Client: A lone tryptophan sits in a strand at this site on the Cupin 2 conserved barrel domain-containing protein from Nocardia. What would suit an antibody Fv here?

The target sequence is: MNEWPDWITQLPQITPTFPAQGYLLAGDHGQLVFWQFRAETVVPTHQHGPQIGIVVAGHIELRTDTDTTRTLAAGEMFTLADQQPHAATVAANTLVLEVFADADRYRPTETAGRP

The starting Fv is: VH: EVQLVESGGGLVQPGGSLRLSCAASGFTISSYKMNWVRQAPGKGLEWVGEIFSGDGKVTTHYAESVKGRFTISRDDSKNSLYLQMNSLKTEDTAVYYCARLPDFDPNTLKYNNDDSPWGQGTTVTVSS VL: DIVMTQTPLSLSVTPGQPASISCKSSQSFSSKTAKRLINWVLQKPGQSPQRLIYEASKLDSGVPDRFSGSGSGTDFTLKISRVEAEDVGVYYCMQIVWLPTFGQGTKLEIK

A model of the two together, with the target as the first chain:
Amino acid sequence: MNEWPDWITQLPQITPTFPAQGYLLAGDHGQLVFWQFRAETVVPTHQHGPQIGIVVAGHIELRTDTDTTRTLAAGEMFTLADQQPHAATVAANTLVLEVFADADRYRPTETAGRP
Amino acid sequence: EVQLVESGGGLVQPGGSLRLSCAASGFTISSYKMNWVRQAPGKGLEWVGEIFSGDGKVTTHYAESVKGRFTISRDDSKNSLYLQMNSLKTEDTAVYYCARLPDFDPNTLKYNNDDSPWGQGTTVTVSS
Amino acid sequence: DIVMTQTPLSLSVTPGQPASISCKSSQSFSSKTAKRLINWVLQKPGQSPQRLIYEASKLDSGVPDRFSGSGSGTDFTLKISRVEAEDVGVYYCMQIVWLPTFGQGTKLEIK
């Protein structure tokens, strides 16, 4: 199973309803999210501020309004413009690094509920 | 009660413009992705576009058939959704619905299967 | 775009008999997560559309249990175990995996 190093898995977490876990490194200029997908996951059409993404292990299929579908494997990068609509199918056992220009893209799921 | 009420439909010549309104009650439209869907006479449903406040920014997305001609906006103080239609064509003739469709919330990363209300529709006829 | 193809486009049924409507997508939804994004909508005569089924198989509030939905991959089915007069209308399948698209509709009539 592909895994992030321990110091990444200790970061604040984002826990979606689909079978994935995000680890958040936030700063004043943007956010990095280290995603782990244990099972095949479909992320439906959505949009947000600009990002890049890098497949670290496994593969994804990415669909945007300008492309029908692209398959991206380990080591490959994609760029999404501001408010560009996109959807993805993420293979099981996939690691993805996402980089967002928006410093407020995500908030930690556990931080919102913690004392 | 949750309600959506469209208005502003009418007869317009090709090349003309028309502004549709949708008043929402019983829920706050800024908390949901809102949609326009149309139905040409004797035809099926066609999604027109959406508006959402993802990550604190208002974003819109349109079907290719209307991109560049239609603009979706909303007024949160009036809890209302709008569709500005420019450069209208005869193929834009339809009943236009505003709707809250099941969606994926990109801010919470959750599937939103809350109630899916539709308005009653307003008729737009584009004809010489 | 993802094309949703419905069959049949028209269905005439004797009251009390079963009905079945097929919806086939141009893209496979083989993941269990993906079928969460398949819905069925009914438009009764003179009315606006209303949701019947979400997540391919879950009945919306107030929908009678004679309705059911199933499917995976490219093939989804809506069934009515015993058709009643109030079931008349046009049934659409819909996907939201990519930009929302609807099937062409299936008109259900009573013989």

Consultant: The structures and binding effects may be plausible, but all are computed rather than measured. Numbering is sequential along each chain, and each trial is built on and compared with the best design so far.

Client: What does light-chain Trp98→Pro do in CDR-L3?

Consultant: The start has no reliable pose, so the tryptophan's contacts are unknown. The replacement is predicted to be harmful and is dropped. The pose stays uncertain, though proline may restrict the loop while removing a broad aromatic surface.

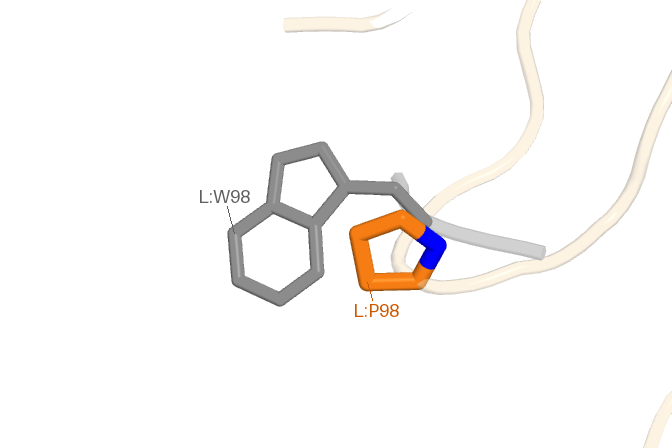
Light-chain Trp98→Pro is shown with the old binder laid onto the new pose, the old side chain gray and the new orange; target residues, blue in close-ups, are too distant to appear. In every panel, a dashed line is a polar contact in that particular model; the discussion ignores those that don't recur across predictions.

Client: What about light-chain Leu37→Ile in CDR-L1 with light-chain Leu99→Asn in CDR-L3?

Consultant: Neither leucine has assignable contacts. The calculation disfavors the pair, so the start stays. With no dependable pose, contacts cannot explain why.

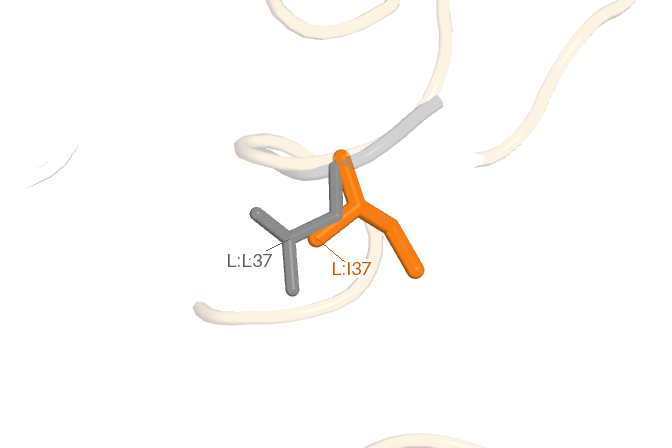
Light-chain Leu37→Ile is shown with the old binder laid onto the new pose and no target residue nearby.

Client: And heavy-chain Lys110→Tyr in CDR-H3?

Consultant: The lysine's partners are likewise unknown. This variant is a poorer predicted binder and is set aside. Its placement is also too uncertain to suggest a reason.

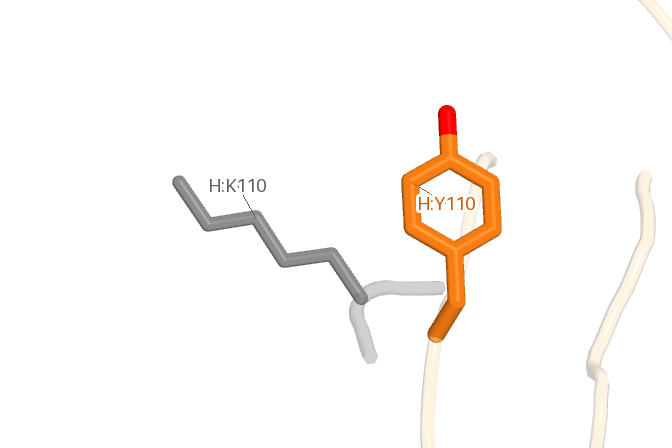
Heavy-chain Lys110→Tyr is shown with the old binder laid onto the new pose and no target residue in range.

Client: How does light-chain Val97→Phe fare in CDR-L3?

Consultant: The valine cannot be reliably placed against the target. The replacement is strongly favored by the calculation and is kept. A confident pose appears, with phenylalanine against target Val42, Val43, Pro44, Ala87 and Ala88, and a backbone-to-backbone hydrogen bond to target Thr45. The ring probably anchors the loop by covering these small nonpolar residues.

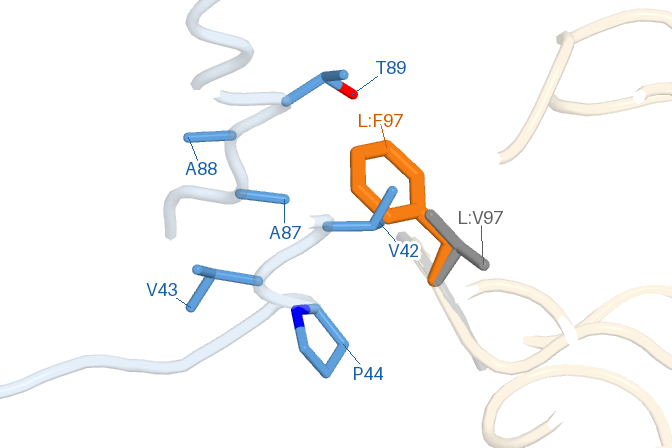
Light-chain Val97→Phe is shown with target Val42, Val43, Pro44, Ala87 and Ala88.

Client: What about its neighbour, light-chain Ile96→Thr?

Consultant: The isoleucine only grazes target Pro44. The replacement is predicted to be helpful and carries forward. Threonine makes the same faint contact, while heavy-chain Tyr111 gains packing on target Phe18, so the benefit may be indirect.

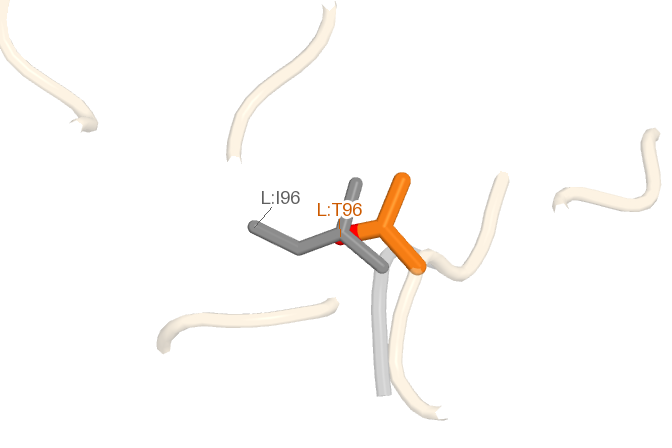
Light-chain Ile96→Thr is shown with no target residue close enough to draw.

Client: And heavy-chain Leu109→Phe in CDR-H3?

Consultant: Leucine rests on target Pro16, Tyr106 and the site's tryptophan, Trp35, and its backbone hydrogen-bonds to target Thr17. The calculation disfavors the replacement, so leucine stays. Phenylalanine meets target Thr15, Phe18, Trp35 and Tyr106 but loses Pro16 and Thr17, and heavy-chain Tyr111 leaves target Phe18. The bulkier ring may shift the loop.

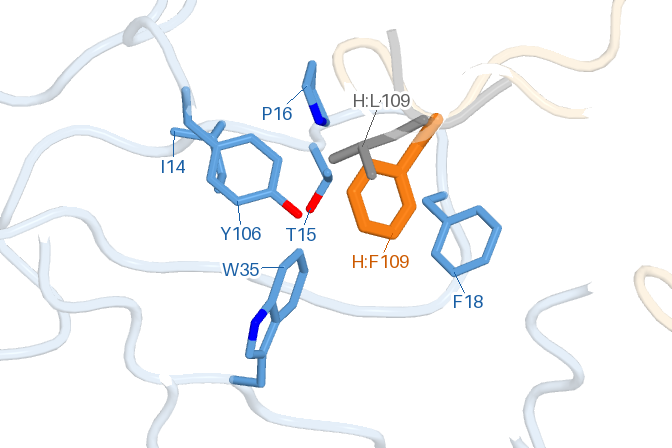
Heavy-chain Leu109→Phe is shown with target Thr15, Pro16, Phe18, Trp35 and Tyr106.

Client: What happens with heavy-chain Gly54→Ser in CDR-H2?

Consultant: Glycine has no lasting target contact. The variant is a better predicted binder and becomes the best design so far. Serine lies against target Gln47 and hydrogen-bonds to target Gln83. That polar fit may outweigh the packing lost by heavy-chain Lys57, Thr59 and Tyr111 on target Gln83, Gln47 and Phe18, respectively.

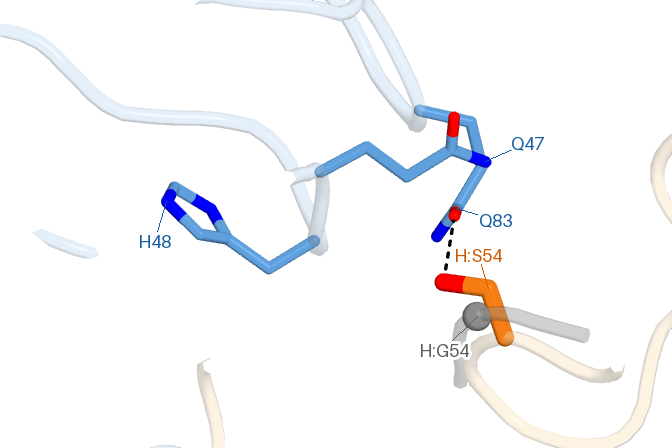
Heavy-chain Gly54→Ser is shown with target Gln47, His48 and Gln83.

Client: And light-chain Arg36→Ala in CDR-L1?

Consultant: Arginine hydrogen-bonds to the backbone of target Thr17. The replacement is predicted to be harmless, with about the same standing, and is not adopted. Alanine makes no stable contact, suggesting that the bond contributes little overall.

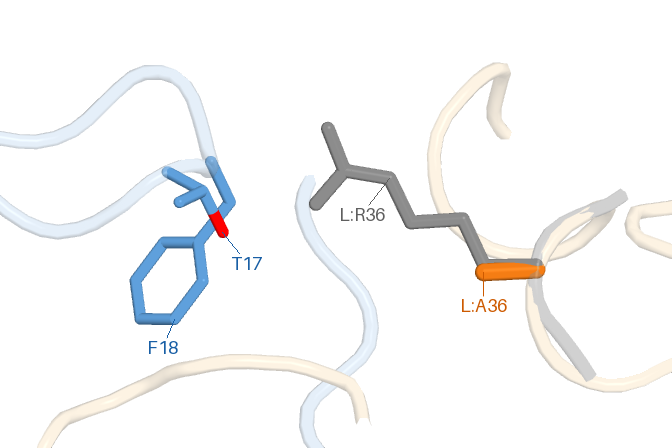
Light-chain Arg36→Ala is shown with target Thr17 and Phe18.

Client: What does heavy-chain Tyr111→Phe do in CDR-H3?

Consultant: Tyrosine rests on target Pro44 and hydrogen-bonds to the backbone of target Val42. The replacement is predicted to be very harmful and is dropped. The ring keeps its packing but loses the bond, although heavy-chain Ser54 gains one to the backbone of target Gln47. The tyrosine hydroxyl probably satisfies a backbone group that a bare ring cannot.

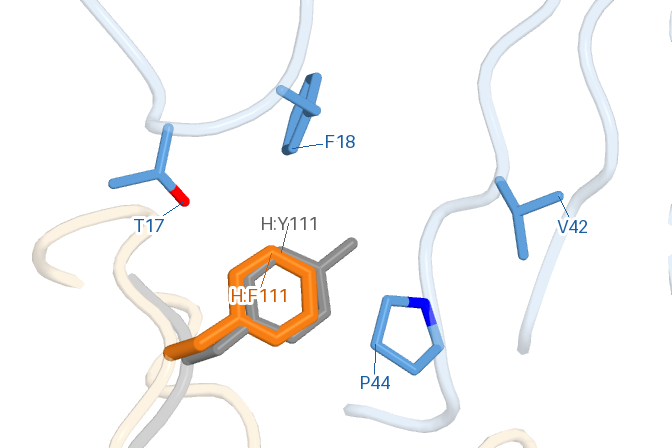
Heavy-chain Tyr111→Phe is shown with target Thr17, Phe18, Val42 and Pro44.

Client: How about light-chain Thr33→Val in CDR-L1 with light-chain Phe97→Met?

Consultant: Threonine touches target Thr41 and hydrogen-bonds to the backbone of target Val42; phenylalanine covers the nonpolar patch. The calculation strongly disfavors the pair, and neither is kept. Valine merely brushes target Glu40 and Val42. Methionine retains the backbone bond to target Thr45 but packs only against Val42. Light-chain Arg36 loses its bond, while heavy-chain Ser54 and His61 gain bonds to target Gln47. The missing hydroxyl, the missing ring or both could be responsible.

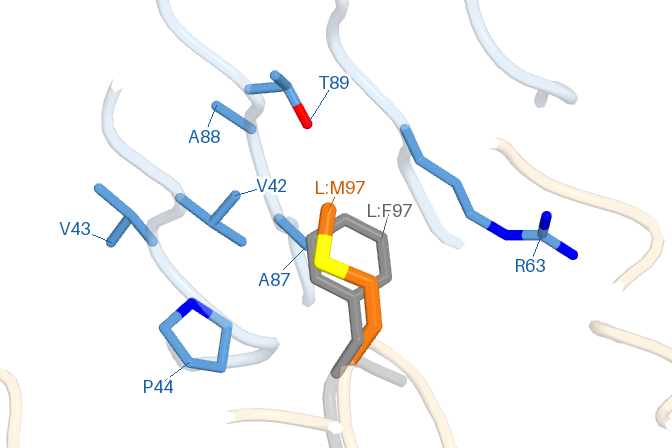
Light-chain Phe97→Met is shown with target Val42, Val43, Pro44, Ala87 and Ala88.

Client: And heavy-chain Leu109→Phe with light-chain Trp98→Thr?

Consultant: Leucine holds its earlier contacts, while the tryptophan spreads across target Thr45, Arg63, Thr64, Asp65, Pro85, His86 and Ala87. This is a far poorer predicted binder and is discarded. No reliable pose remains. The heavy-chain replacement alone costs less in an earlier background, which suggests that losing the broad tryptophan surface adds to the damage.

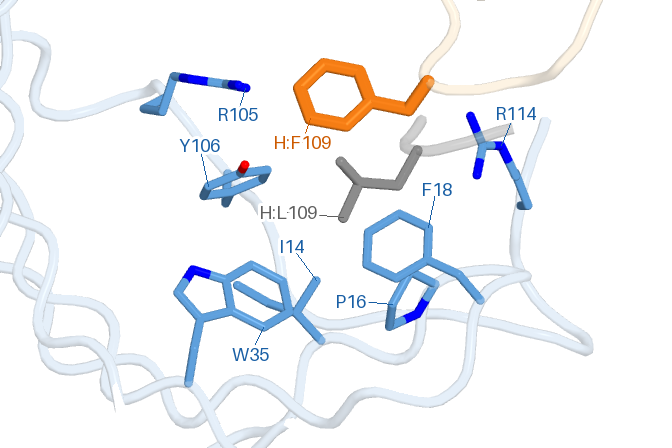
Heavy-chain Leu109→Phe is shown laid onto the earlier design's pose, with target Pro16, Phe18, Trp35 and Tyr106.

Client: What about heavy-chain Asp55→Leu in CDR-H2?

Consultant: Aspartate hydrogen-bonds to the backbone of target Gly49 and both touches and bonds to target Gln83, despite the like charges of target Asp82 and Asp102 nearby. The replacement is predicted to be very harmful, so aspartate stays. Leucine only skims target Asp102, Asp104 and Arg105. Heavy-chain Ser54 and light-chain Arg36 lose their contacts, though others form elsewhere. The hydrogen-bond network seems worth more than relief from repulsion.

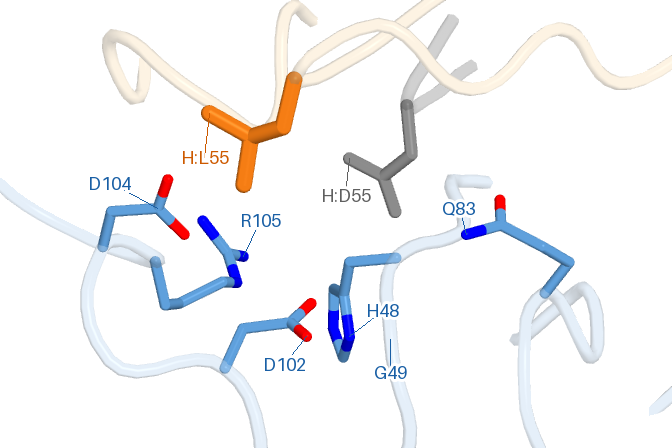
Heavy-chain Asp55→Leu is shown with target Gly49, Gln83, Asp102, Asp104 and Arg105.

Client: And heavy-chain Ser54→Asn?

Consultant: Serine touches target Gln47 and bonds to target Gln83. The calculation disfavors the replacement, and serine remains. Asparagine keeps those contacts and adds a hydrogen bond to the backbone of target Gln47, so contacts do not explain the result.

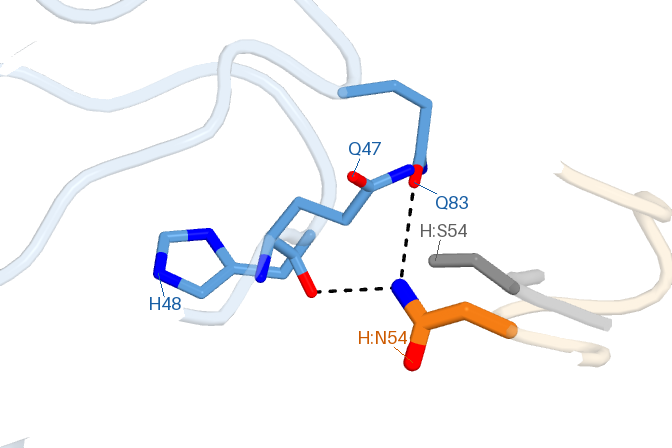
Heavy-chain Ser54→Asn is shown with target Gln47, His48 and Gln83.

Client: How does heavy-chain Phe52→Leu fare in the same loop?

Consultant: Phenylalanine lies against target Gln47. The replacement is predicted to be helpful and is kept. Leucine has the same partner, leaving the reason unclear; a smaller side chain may fit more easily beside glutamine.

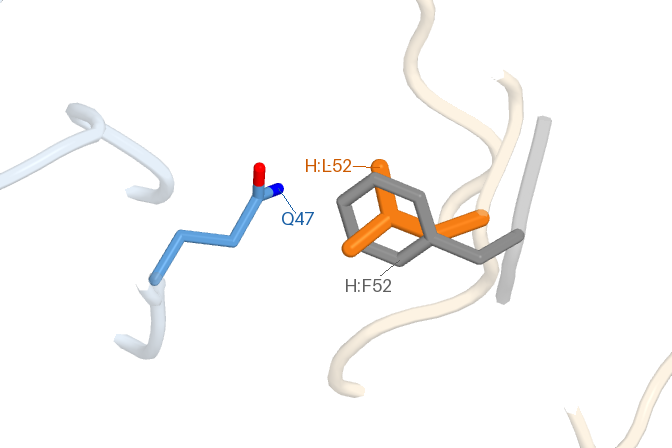
Heavy-chain Phe52→Leu is shown with target Gln47.

Client: What does light-chain Phe97→Val do in this background?

Consultant: The ring covers target Val42, Val43, Pro44, Ala87 and Ala88. The variant is a much poorer predicted binder, so phenylalanine stays. Valine keeps the backbone bond to target Thr45 but none of the packing. Heavy-chain Tyr111 and light-chain Arg36 lose hydrogen bonds, while light-chain Gln27 and Ser31 gain them. Valine is probably too short to span the patch.

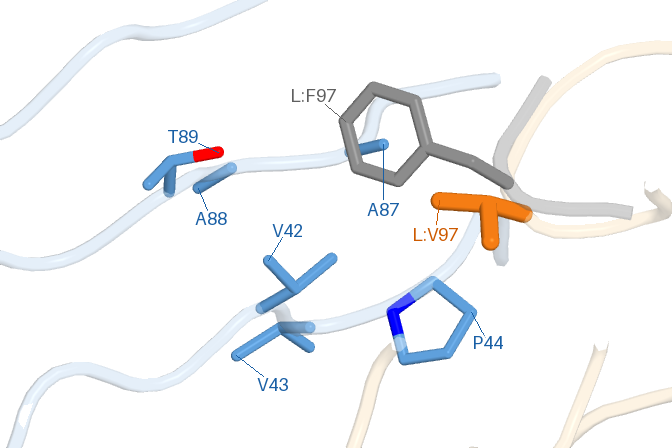
Light-chain Phe97→Val is shown with target Val42, Val43, Pro44, Ala87 and Ala88.

Client: And heavy-chain Lys110→Thr with light-chain Arg36→Lys?

Consultant: The heavy-chain lysine grazes target Thr17, whose backbone bonds to the arginine. The calculation favors the pair, and both carry forward. Threonine still only grazes that residue, and the new lysine finds no steady partner. Contacts do not explain the gain, and neither replacement can take sole credit.

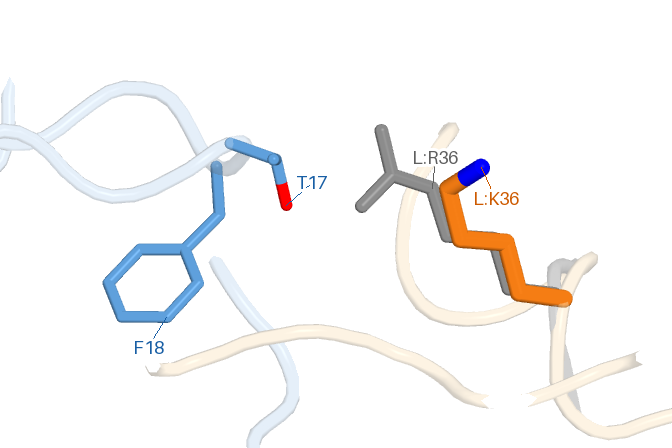
Light-chain Arg36→Lys is shown with target Thr17 and Phe18.

Client: What about heavy-chain Ser54→Arg with light-chain Phe97→Leu?

Consultant: Serine engages target Gln47 and Gln83, and phenylalanine covers its nonpolar patch. The pair is predicted to be very harmful and is dropped. Arginine touches both glutamines without the hydrogen bond. Leucine keeps the backbone bond to target Thr45 but covers only Val42 and Pro44. Heavy-chain Tyr111 loses its regained packing on target Phe18, while light-chain Gln27 and Ser30 gain hydrogen bonds. Reduced coverage and the lost serine bond may both matter.

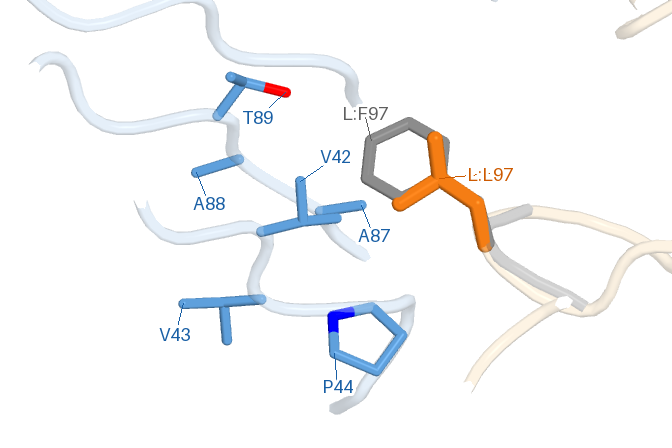
Light-chain Phe97→Leu is shown with target Val42, Val43, Pro44, Ala87 and Ala88.

Client: Which design is best overall?

Consultant: It combines heavy-chain Phe52→Leu, Gly54→Ser and Lys110→Thr with light-chain Arg36→Lys, Ile96→Thr and Val97→Phe. It is a far better predicted binder than the start, with a confidently modelled interface.

Its sequence is: VH: EVQLVESGGGLVQPGGSLRLSCAASGFTISSYKMNWVRQAPGKGLEWVGEILSSDGKVTTHYAESVKGRFTISRDDSKNSLYLQMNSLKTEDTAVYYCARLPDFDPNTLTYNNDDSPWGQGTTVTVSS VL: DIVMTQTPLSLSVTPGQPASISCKSSQSFSSKTAKKLINWVLQKPGQSPQRLIYEASKLDSGVPDRFSGSGSGTDFTLKISRVEAEDVGVYYCMQTFWLPTFGQGTKLEIK

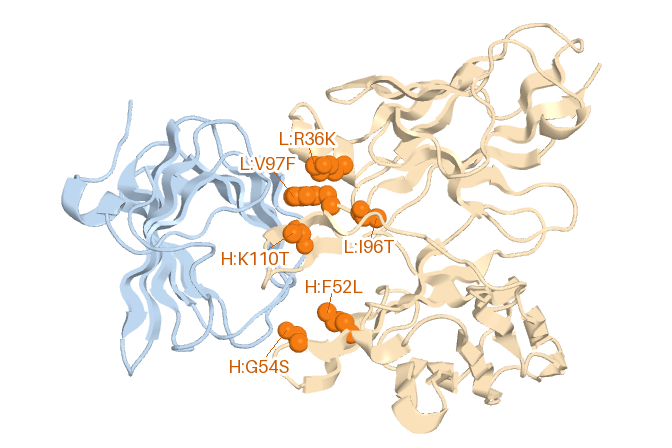
The whole complex is shown with the target pale blue, the binder pale orange and side chains that differ from the start as orange spheres.

Client: So what does this target want from a binder?

Consultant: The predictions favor aromatic coverage from CDR-L3: light-chain Phe97 over the nonpolar patch around target Val42 and Pro44, and light-chain Trp98 across the surface around target Arg63 and His86. In CDR-H3 they favor heavy-chain Leu109 against target Trp35 and Tyr106, and heavy-chain Tyr111 with its hydroxyl reaching the backbone of target Val42.

In CDR-H2 they favor heavy-chain Leu52 beside target Gln47, and short hydrogen-bonding side chains, heavy-chain Ser54 and Asp55, facing target Gln83. Light-chain Thr96 is also preferred despite little direct contact.

They argue against shrinking light-chain Phe97, enlarging heavy-chain Leu109 or Ser54, and removing the polar groups of heavy-chain Tyr111 or Asp55, even though that aspartate sits near acidic target residues.